# A nanobody against a bacterial putative endonuclease

The target is a putative endonuclease from bacteria, possibly one domain of a larger protein. Its site combines exposed strands with the neighbouring helices.

Target sequence: MFTVYVLHCPSYNKIYIGFTSDLESRLKSHNIFASKGWTIKFRPWVLIYTEEYTSKAEAMKREKNFKGAKGRAEIWNMIKLRKDN

Starting nanobody: QVQLVESGGGLVQAEGSLRLSCLVSGDVFRNAYMGWYRQAPGKQREFVARIAGAGNTNYADSVRGRFTISKDNSKKTLYLQMGSLQPEDTAVYYCRLLANEEYWGQGTQVTVSS

Predicted complex (target, then binder):
């Protein structure tokens, strides 16, 4: 099982798009345990969206698609809708 | 502040049905990664069902075909419809939400008598 996930950092209004085979561990890495990388600069990160795939290749393809302009626009709309809830 | 409150547990006879509810406070519910877990006495907490942000669902093999996870965004409520209940389903059922960290409800007792 592979998860394509989207994080939002409210404090800096940043998004991060990734995929993982272990979502819980990956989220803890972003928010707590990692000592390197871009995401540690903008903690805390909130998980706002997930999609699940049985194929790693499908998850990788979806992640790349999400990082494009259309995908990012979709994500910003999700963030807007959470605030308007 | 994120809070999860389960309800709907109780005593039911084998082959009966129950629907559990989990009400979520805060602005984290929409498209949230959520699930149900259960813990029987003397056992470790185990996965029951989850629903991803896109709405795709996943179930433990022991409950597949009998239980259904769903949610209502307007009510900020996660559901677990449990059918064909067996004594082995007896446990405290917990709602879980993953956001900046892991949040758990207080649990609701489900008891299935033979």
């Amino acid at each position: 099982m592979f998860t394509v996930y989207v994080l939002h950092c409210p404090s800096y209004n940043k998004i991060y798009i990734g995929f993982t085979s272990d979502l819980e561990s990956r989220l803890k890495s972003h928010n707590i345990f990692a000592s390197k990388g871009w995401t540690i600069k903008f903690r805390p990160w909130v998980l706002i969206y997930t999609e699940e795939y049985t194929s790693k290749a499908e998850a990788m393809k979806r992640e790349k698609n999400f990082k494009g302009a259309k995908g990012r626009a979709e994500i910003w709309n999700m963030i807007k809708l959470r605030k308007d809830n | 502040q994120v809070q999860l409150v389960e309800s709907g547990g109780g005593l039911v006879q084998a082959e009966g049905s129950l629907r559990l509810s989990c009400l979520v406070s805060g602005d984290v519910f929409r498209n949230a990664y959520m699930g149900w877990y259960r813990q029987a006495p003397g056992k470790q907490r185990e996965f029951v069902a989850r629903i991803a942000g896109a709405g795709n669902t996943n179930y433990a093999d022991s409950v597949r075909g009998r239980f259904t996870i769903s949610k209502d965004n307007s009510k900020k409520t996660l559901y677990l419809q449990m059918g064909s209940l067996q004594p082995e389903d007896t446990a405290v059922y917990y709602c879980r939400l993953l956001a900046n960290e892991e949040y758990w409800g207080q649990g609701t007792q489900v008891t299935v008598s033979s």

Numbering is sequential along each chain, with no antibody scheme. All structures and binding outcomes here are computed, and none has been tested experimentally.

At the start, the nanobody's CDR1 loop reaches target R82, CDR2 lies along target Y49 to E52, and CDR3 meets target L23, E24, L27 and L47. Each round mutates the incumbent, the best nanobody so far. Residues belong to the nanobody unless marked as the target's.

## CDR2 and the target strand

Round 1. What do A52→L, A54→V and N58→K do to binding?

Result: Predicted affinity decreases sharply, and no reliable pose emerges. Both alanines sit against target Y49 to E52, where A54 also makes a backbone hydrogen bond. Larger side chains may push the chains apart.

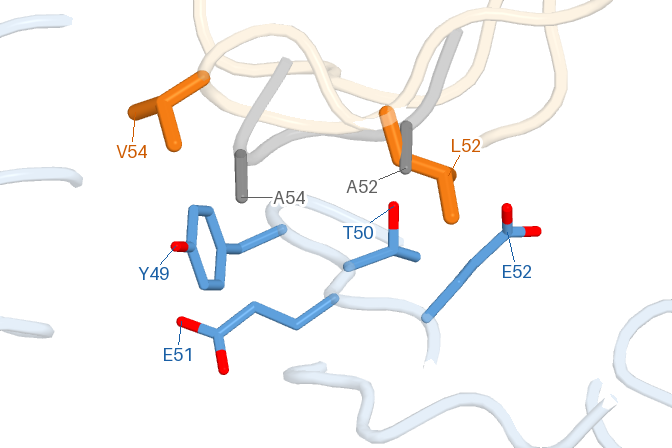
A52→L and A54→V overlaid on the incumbent's pose near target Y49 to E52, with old side chains gray, new ones orange and target residues blue. In every panel, a dashed line is a polar contact in that particular model; a bond that most other predictions lack is treated as absent in the text.

Round 2. How does the design fare with R30→S, A52→D and A54→G?

Result: The set is predicted to impair binding severely, leaving the pose uncertain. Serine probably cannot match R30's packing against target L81 and R82, and aspartate would put negative charge beside target E52.

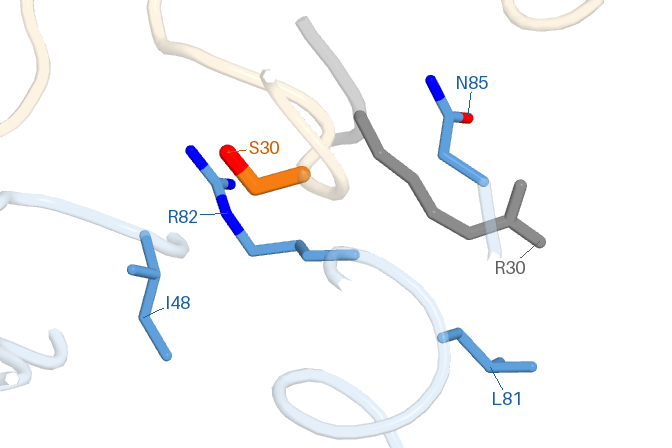
R30→S overlaid on the incumbent's pose near target L81 and R82.

Round 3. What follows from Y33→K, R50→S and A52→F?

Result: Predicted affinity falls steeply, with no dependable pose. Y33 covers target L23, L47 and T50, a largely nonpolar patch that may suit lysine poorly. Serine also cannot replace R50's salt bridge to target E52.

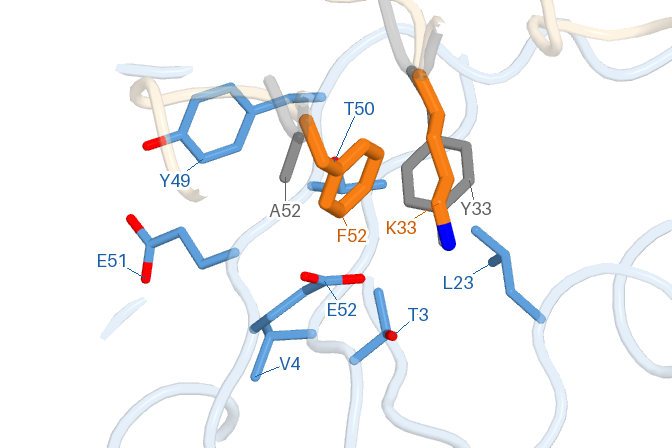
Y33→K and A52→F overlaid on the incumbent's pose near target L23, T50 and E52.

Round 4. How do D27→N, R50→G and N56→S affect binding?

Result: They are predicted to impair it greatly, and the model cannot place the nanobody. R50 and N56 both bond to target E52, so shortening them together plausibly leaves that carboxylate short of partners.

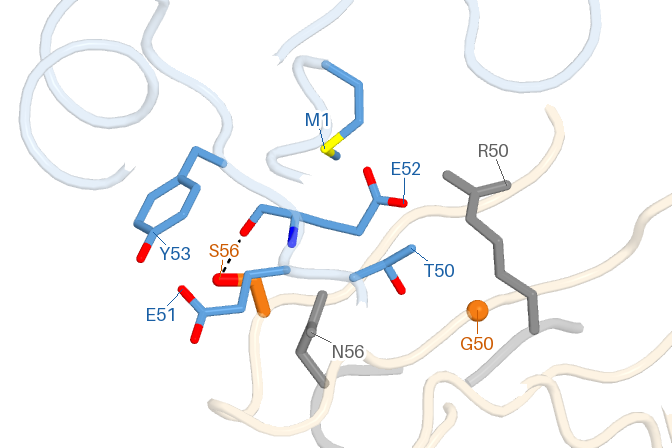
N56→S and R50→G near target E51 and E52.

Round 5. What happens with D27→P, N56→Q and L98→K?

Result: A large decrease in affinity is predicted, without a trustworthy pose. Lysine would bring charge to where L98 nestles among target L23, L27 and L47. The longer glutamine might also misalign the hydrogen bond to target E52.

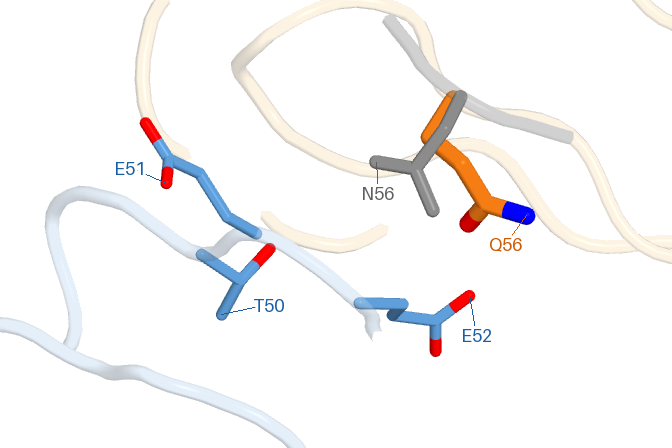
N56→Q overlaid on the incumbent's pose near target T50 to E52.

## CDR1 and the nonpolar patch

Round 6. Where do F29→L, Y33→D and R96→K leave the design?

Result: Predicted affinity decreases markedly, and the pose is unresolved. Aspartate trades Y33's ring for a charge likely to repel target E52. Lysine retains the charge that R96 pairs with target E24, though perhaps not the geometry.

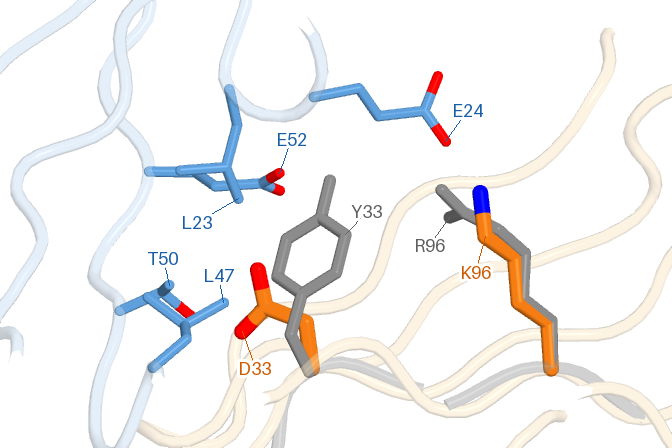
Y33→D and R96→K overlaid on the incumbent's pose near target L23, E24 and E52.

Round 7. What about R30→P, Y33→D and R50→T?

Result: These are predicted to impair binding heavily, with no credible pose. Adding an acid near target E52 while removing its arginine partner probably compounds repulsion. Proline may also distort the backbone that bonds to target R82.

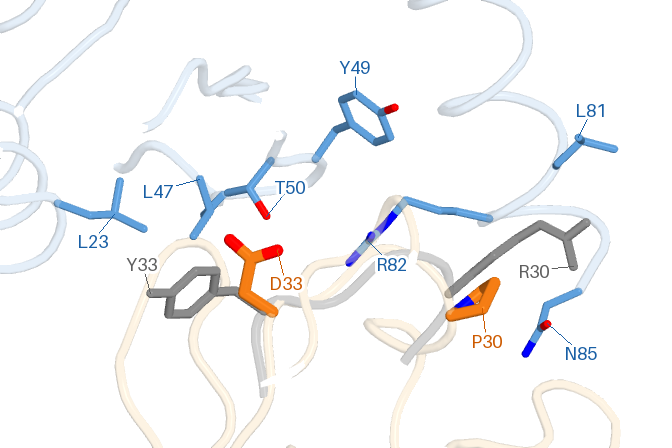
Y33→D and R30→P overlaid on the incumbent's pose near target L23, L47 and R82.

Round 8. How do N31→R, Y33→F and A52→V perform?

Result: Predicted affinity drops far below the incumbent's, and no clear pose forms. Phenylalanine keeps the ring but cannot hydrogen-bond to target E52. Crowding could matter instead, from valine against target T50 or arginine against target Y49.

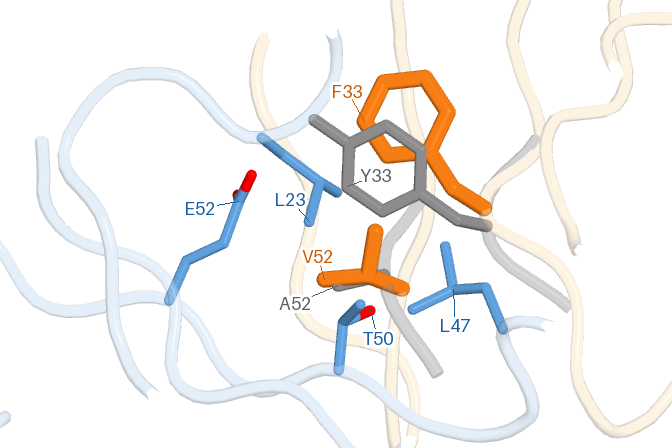
Y33→F and A52→V overlaid on the incumbent's pose near target L23, T50 and E52.

Round 9. What comes of Y33→W, G53→R and R96→V?

Result: The trio is predicted to impair binding strongly, leaving no settled pose. Arginine may not fit where G53's backbone bonds to target T50, and valine forfeits the salt bridge to target E24. Tryptophan's own effect cannot be separated.

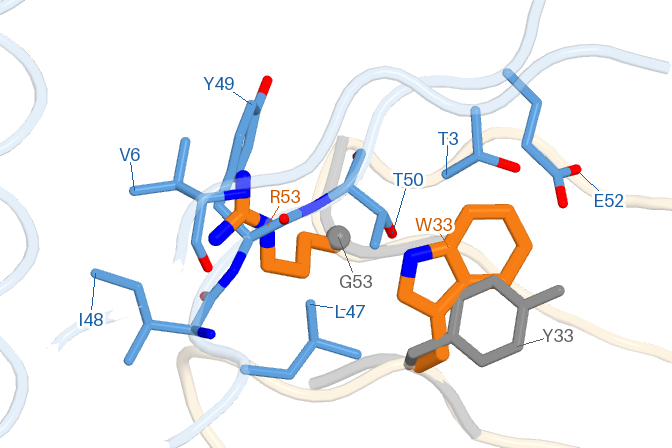
Y33→W and G53→R overlaid on the incumbent's pose near target L47 to T50 and E52.

## The helices and the strand edge

Round 10. What is the effect of D27→G, N56→R and L98→V?

Result: Predicted affinity decreases greatly, and the placement is unreliable. Valine may be too short to reach the target leucines that L98 touches. Arginine complements target E52 in charge but may be too long at position 56.

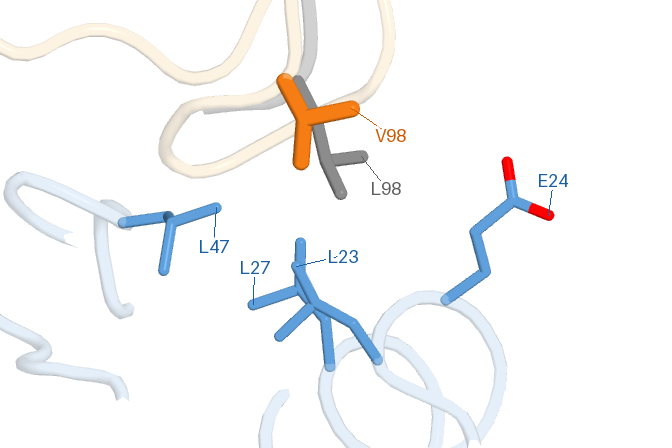
L98→V overlaid on the incumbent's pose near target L23, L27 and L47.

Round 11. How does binding respond to N31→L, G53→S and E102→V?

Result: The combination is predicted to improve binding, and all three mutations carry forward in a new incumbent. V102 packs against target E24, where glutamate had placed a like charge. S53 keeps the backbone bonds to target T50, adds a side-chain bond and contacts target Y49.

L31 loses N31's contact with target Y49, while F29 and R30 engage target I48 and the CDR1 backbone bonds to target R82 disappear. Relief of repulsion is a plausible contributor, but no mutation is isolated.

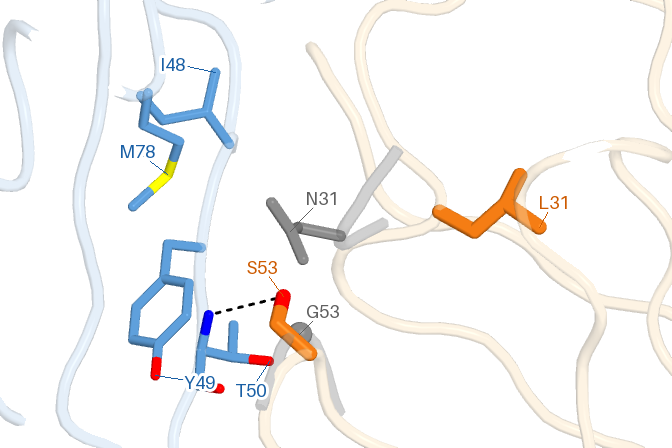
G53→S and N31→L near target I48, Y49 and T50.

Round 12. What do F29→A, S53→L and N56→L bring?

Result: Predicted affinity plunges, with no convincing pose. Alanine would shrink F29's contact with target I48, I79 and R82. The leucines cannot make side-chain hydrogen bonds to the target strand, and L53 may crowd it.

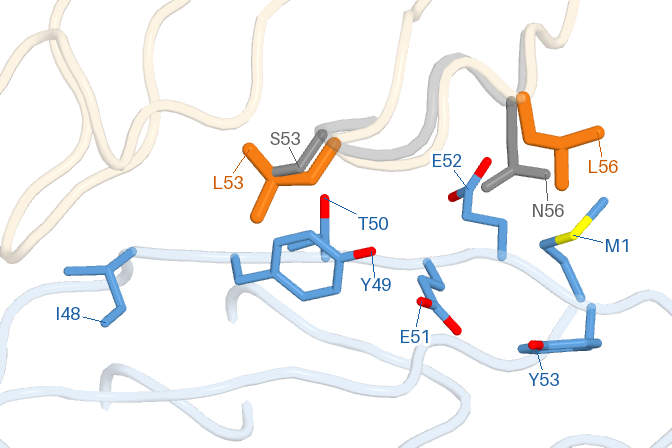
S53→L and N56→L overlaid on the incumbent's pose near target Y49 to E52.

Round 13. How do D27→S, F29→L and R50→G compare with the incumbent?

Result: They are predicted to impair binding substantially, and the pose is indeterminate. D27 only grazes target R82 and leucine keeps position 29 nonpolar, so losing R50's salt bridge to target E52 is the likeliest cause.

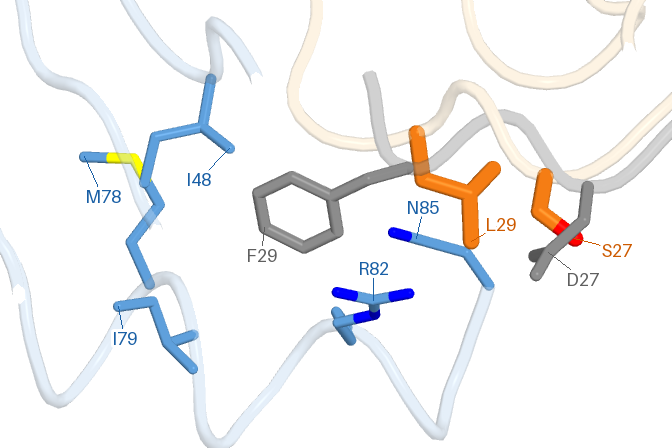
F29→L and D27→S overlaid on the incumbent's pose near target I48, I79 and R82.

Round 14. What changes with D27→N, L98→M and V102→F?

Result: Predicted affinity decreases sharply. F102 extends its packing to target L27 and K28, but M98 loses leucine's contact with target L47, and A99's backbone bond to that residue vanishes. CDR3 seems to shift off the strand, which extra helix contact apparently cannot offset.

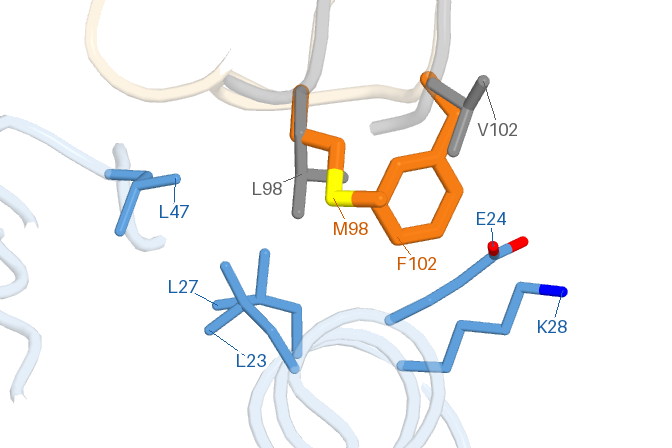
L98→M and V102→F near target L23, E24, L27, K28 and L47.

## Where the loops meet the strand

Round 15. What do F29→Y, S53→G and E101→Q do?

Result: Predicted affinity is essentially unchanged, so the incumbent stays. Y29 hydrogen-bonds to target H8 and touches target P10, but leaves target I79. G53 keeps the backbone bonds to target T50, suggesting that the serine side chain is dispensable. Q101, like E101, merely brushes target L27.

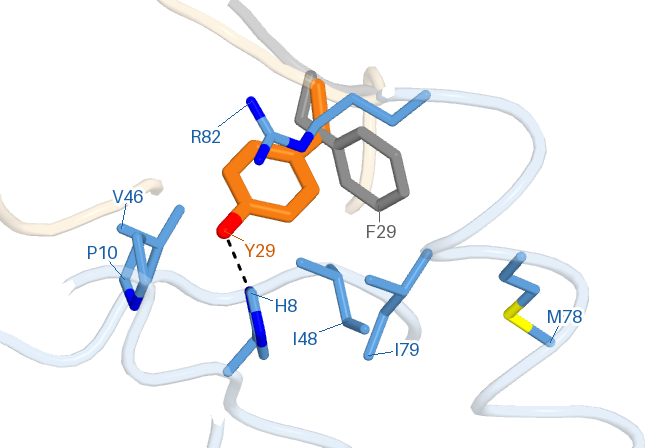
F29→Y near target H8, P10, I48 and R82.

Round 16. How does the nanobody fare with A32→L, S53→F and A54→F?

Result: Binding is predicted to be severely impaired, with no well-defined pose. All three original residues hydrogen-bond to target T50 through their backbones, a close approach that probably leaves little room for bulk.

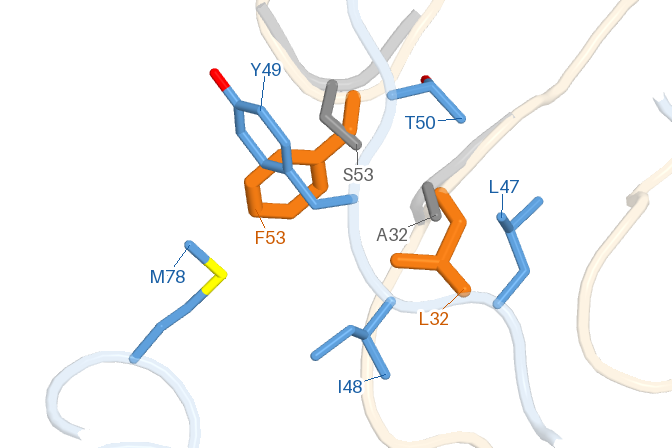
S53→F and A32→L overlaid on the incumbent's pose near target L47 to T50.

Round 17. What follows from S53→G, L98→D and E101→R?

Result: Predicted affinity decreases steeply, and no pose is dependable. Glycine was tolerated in round 15 and E101 is peripheral, so suspicion falls on D98, a negative charge among the target's leucines and beside target E24.

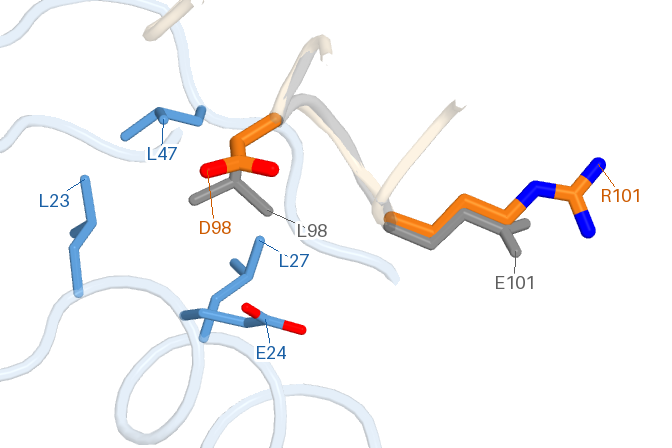
L98→D and E101→R overlaid on the incumbent's pose near target L23, E24, L27 and L47.

Round 18. What happens with F29→V, Y33→W and S53→G?

Result: Predicted affinity increases, and these mutations carry forward. W33 packs against target L23, T50 and E52 without tyrosine's hydrogen bond. V29 still touches target I48 and R82, and G53 retains its backbone bonds. A32 gains contact with target Y49 and N100 with target V46, while R30 leaves target I48.

The broader ring may seat better, though the mutations share the credit. Round 9's loss therefore probably owes more to tryptophan's companions.

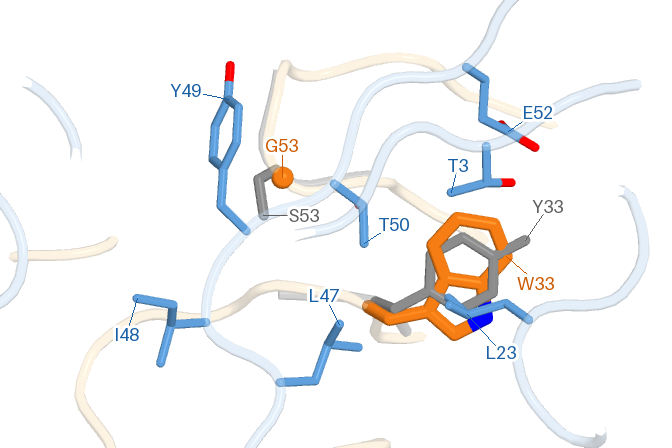
Y33→W and S53→G near target L23, L47, T50 and E52.

## What the target wants

The best design is round 18's, carrying F29→V, N31→L, Y33→W and E102→V. It has a confidently modelled interface and far higher predicted affinity than the start.

Final nanobody: QVQLVESGGGLVQAEGSLRLSCLVSGDVVRLAWMGWYRQAPGKQREFVARIAGAGNTNYADSVRGRFTISKDNSKKTLYLQMGSLQPEDTAVYYCRLLANEVYWGQGTQVTVSS

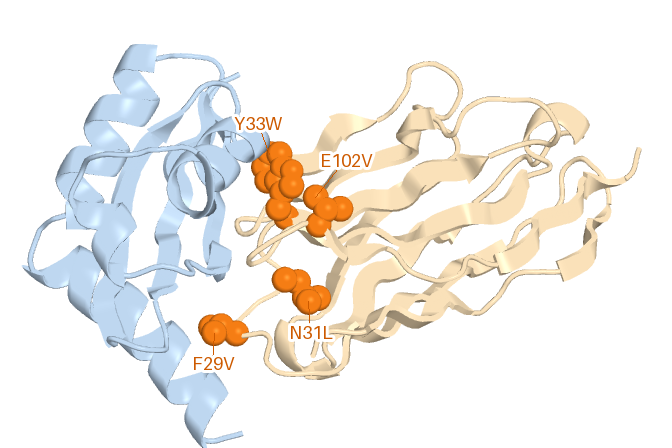
The whole final complex, with the target pale blue, the nanobody pale orange and side chains that differ from the start as orange spheres.

Because mutations came in groups, preferences at single positions are inferences. The predictions favor backbone hydrogen bonds to target T50 and L47, with small residues at nanobody positions 32 and 52 to 54, and A99 held against the strand. They favor tryptophan or tyrosine at 33 and leucine at 98 over the target's leucine patch. Position 29 accommodates valine, phenylalanine or tyrosine beside target I48.

Around this core, the predictions favor R50 and N56 facing target E52, R96 facing target E24, and a small uncharged residue at 102. They disfavor bulk against the strand, charge on the leucine patch, acids near the target's glutamates, and removing either arginine's salt bridge.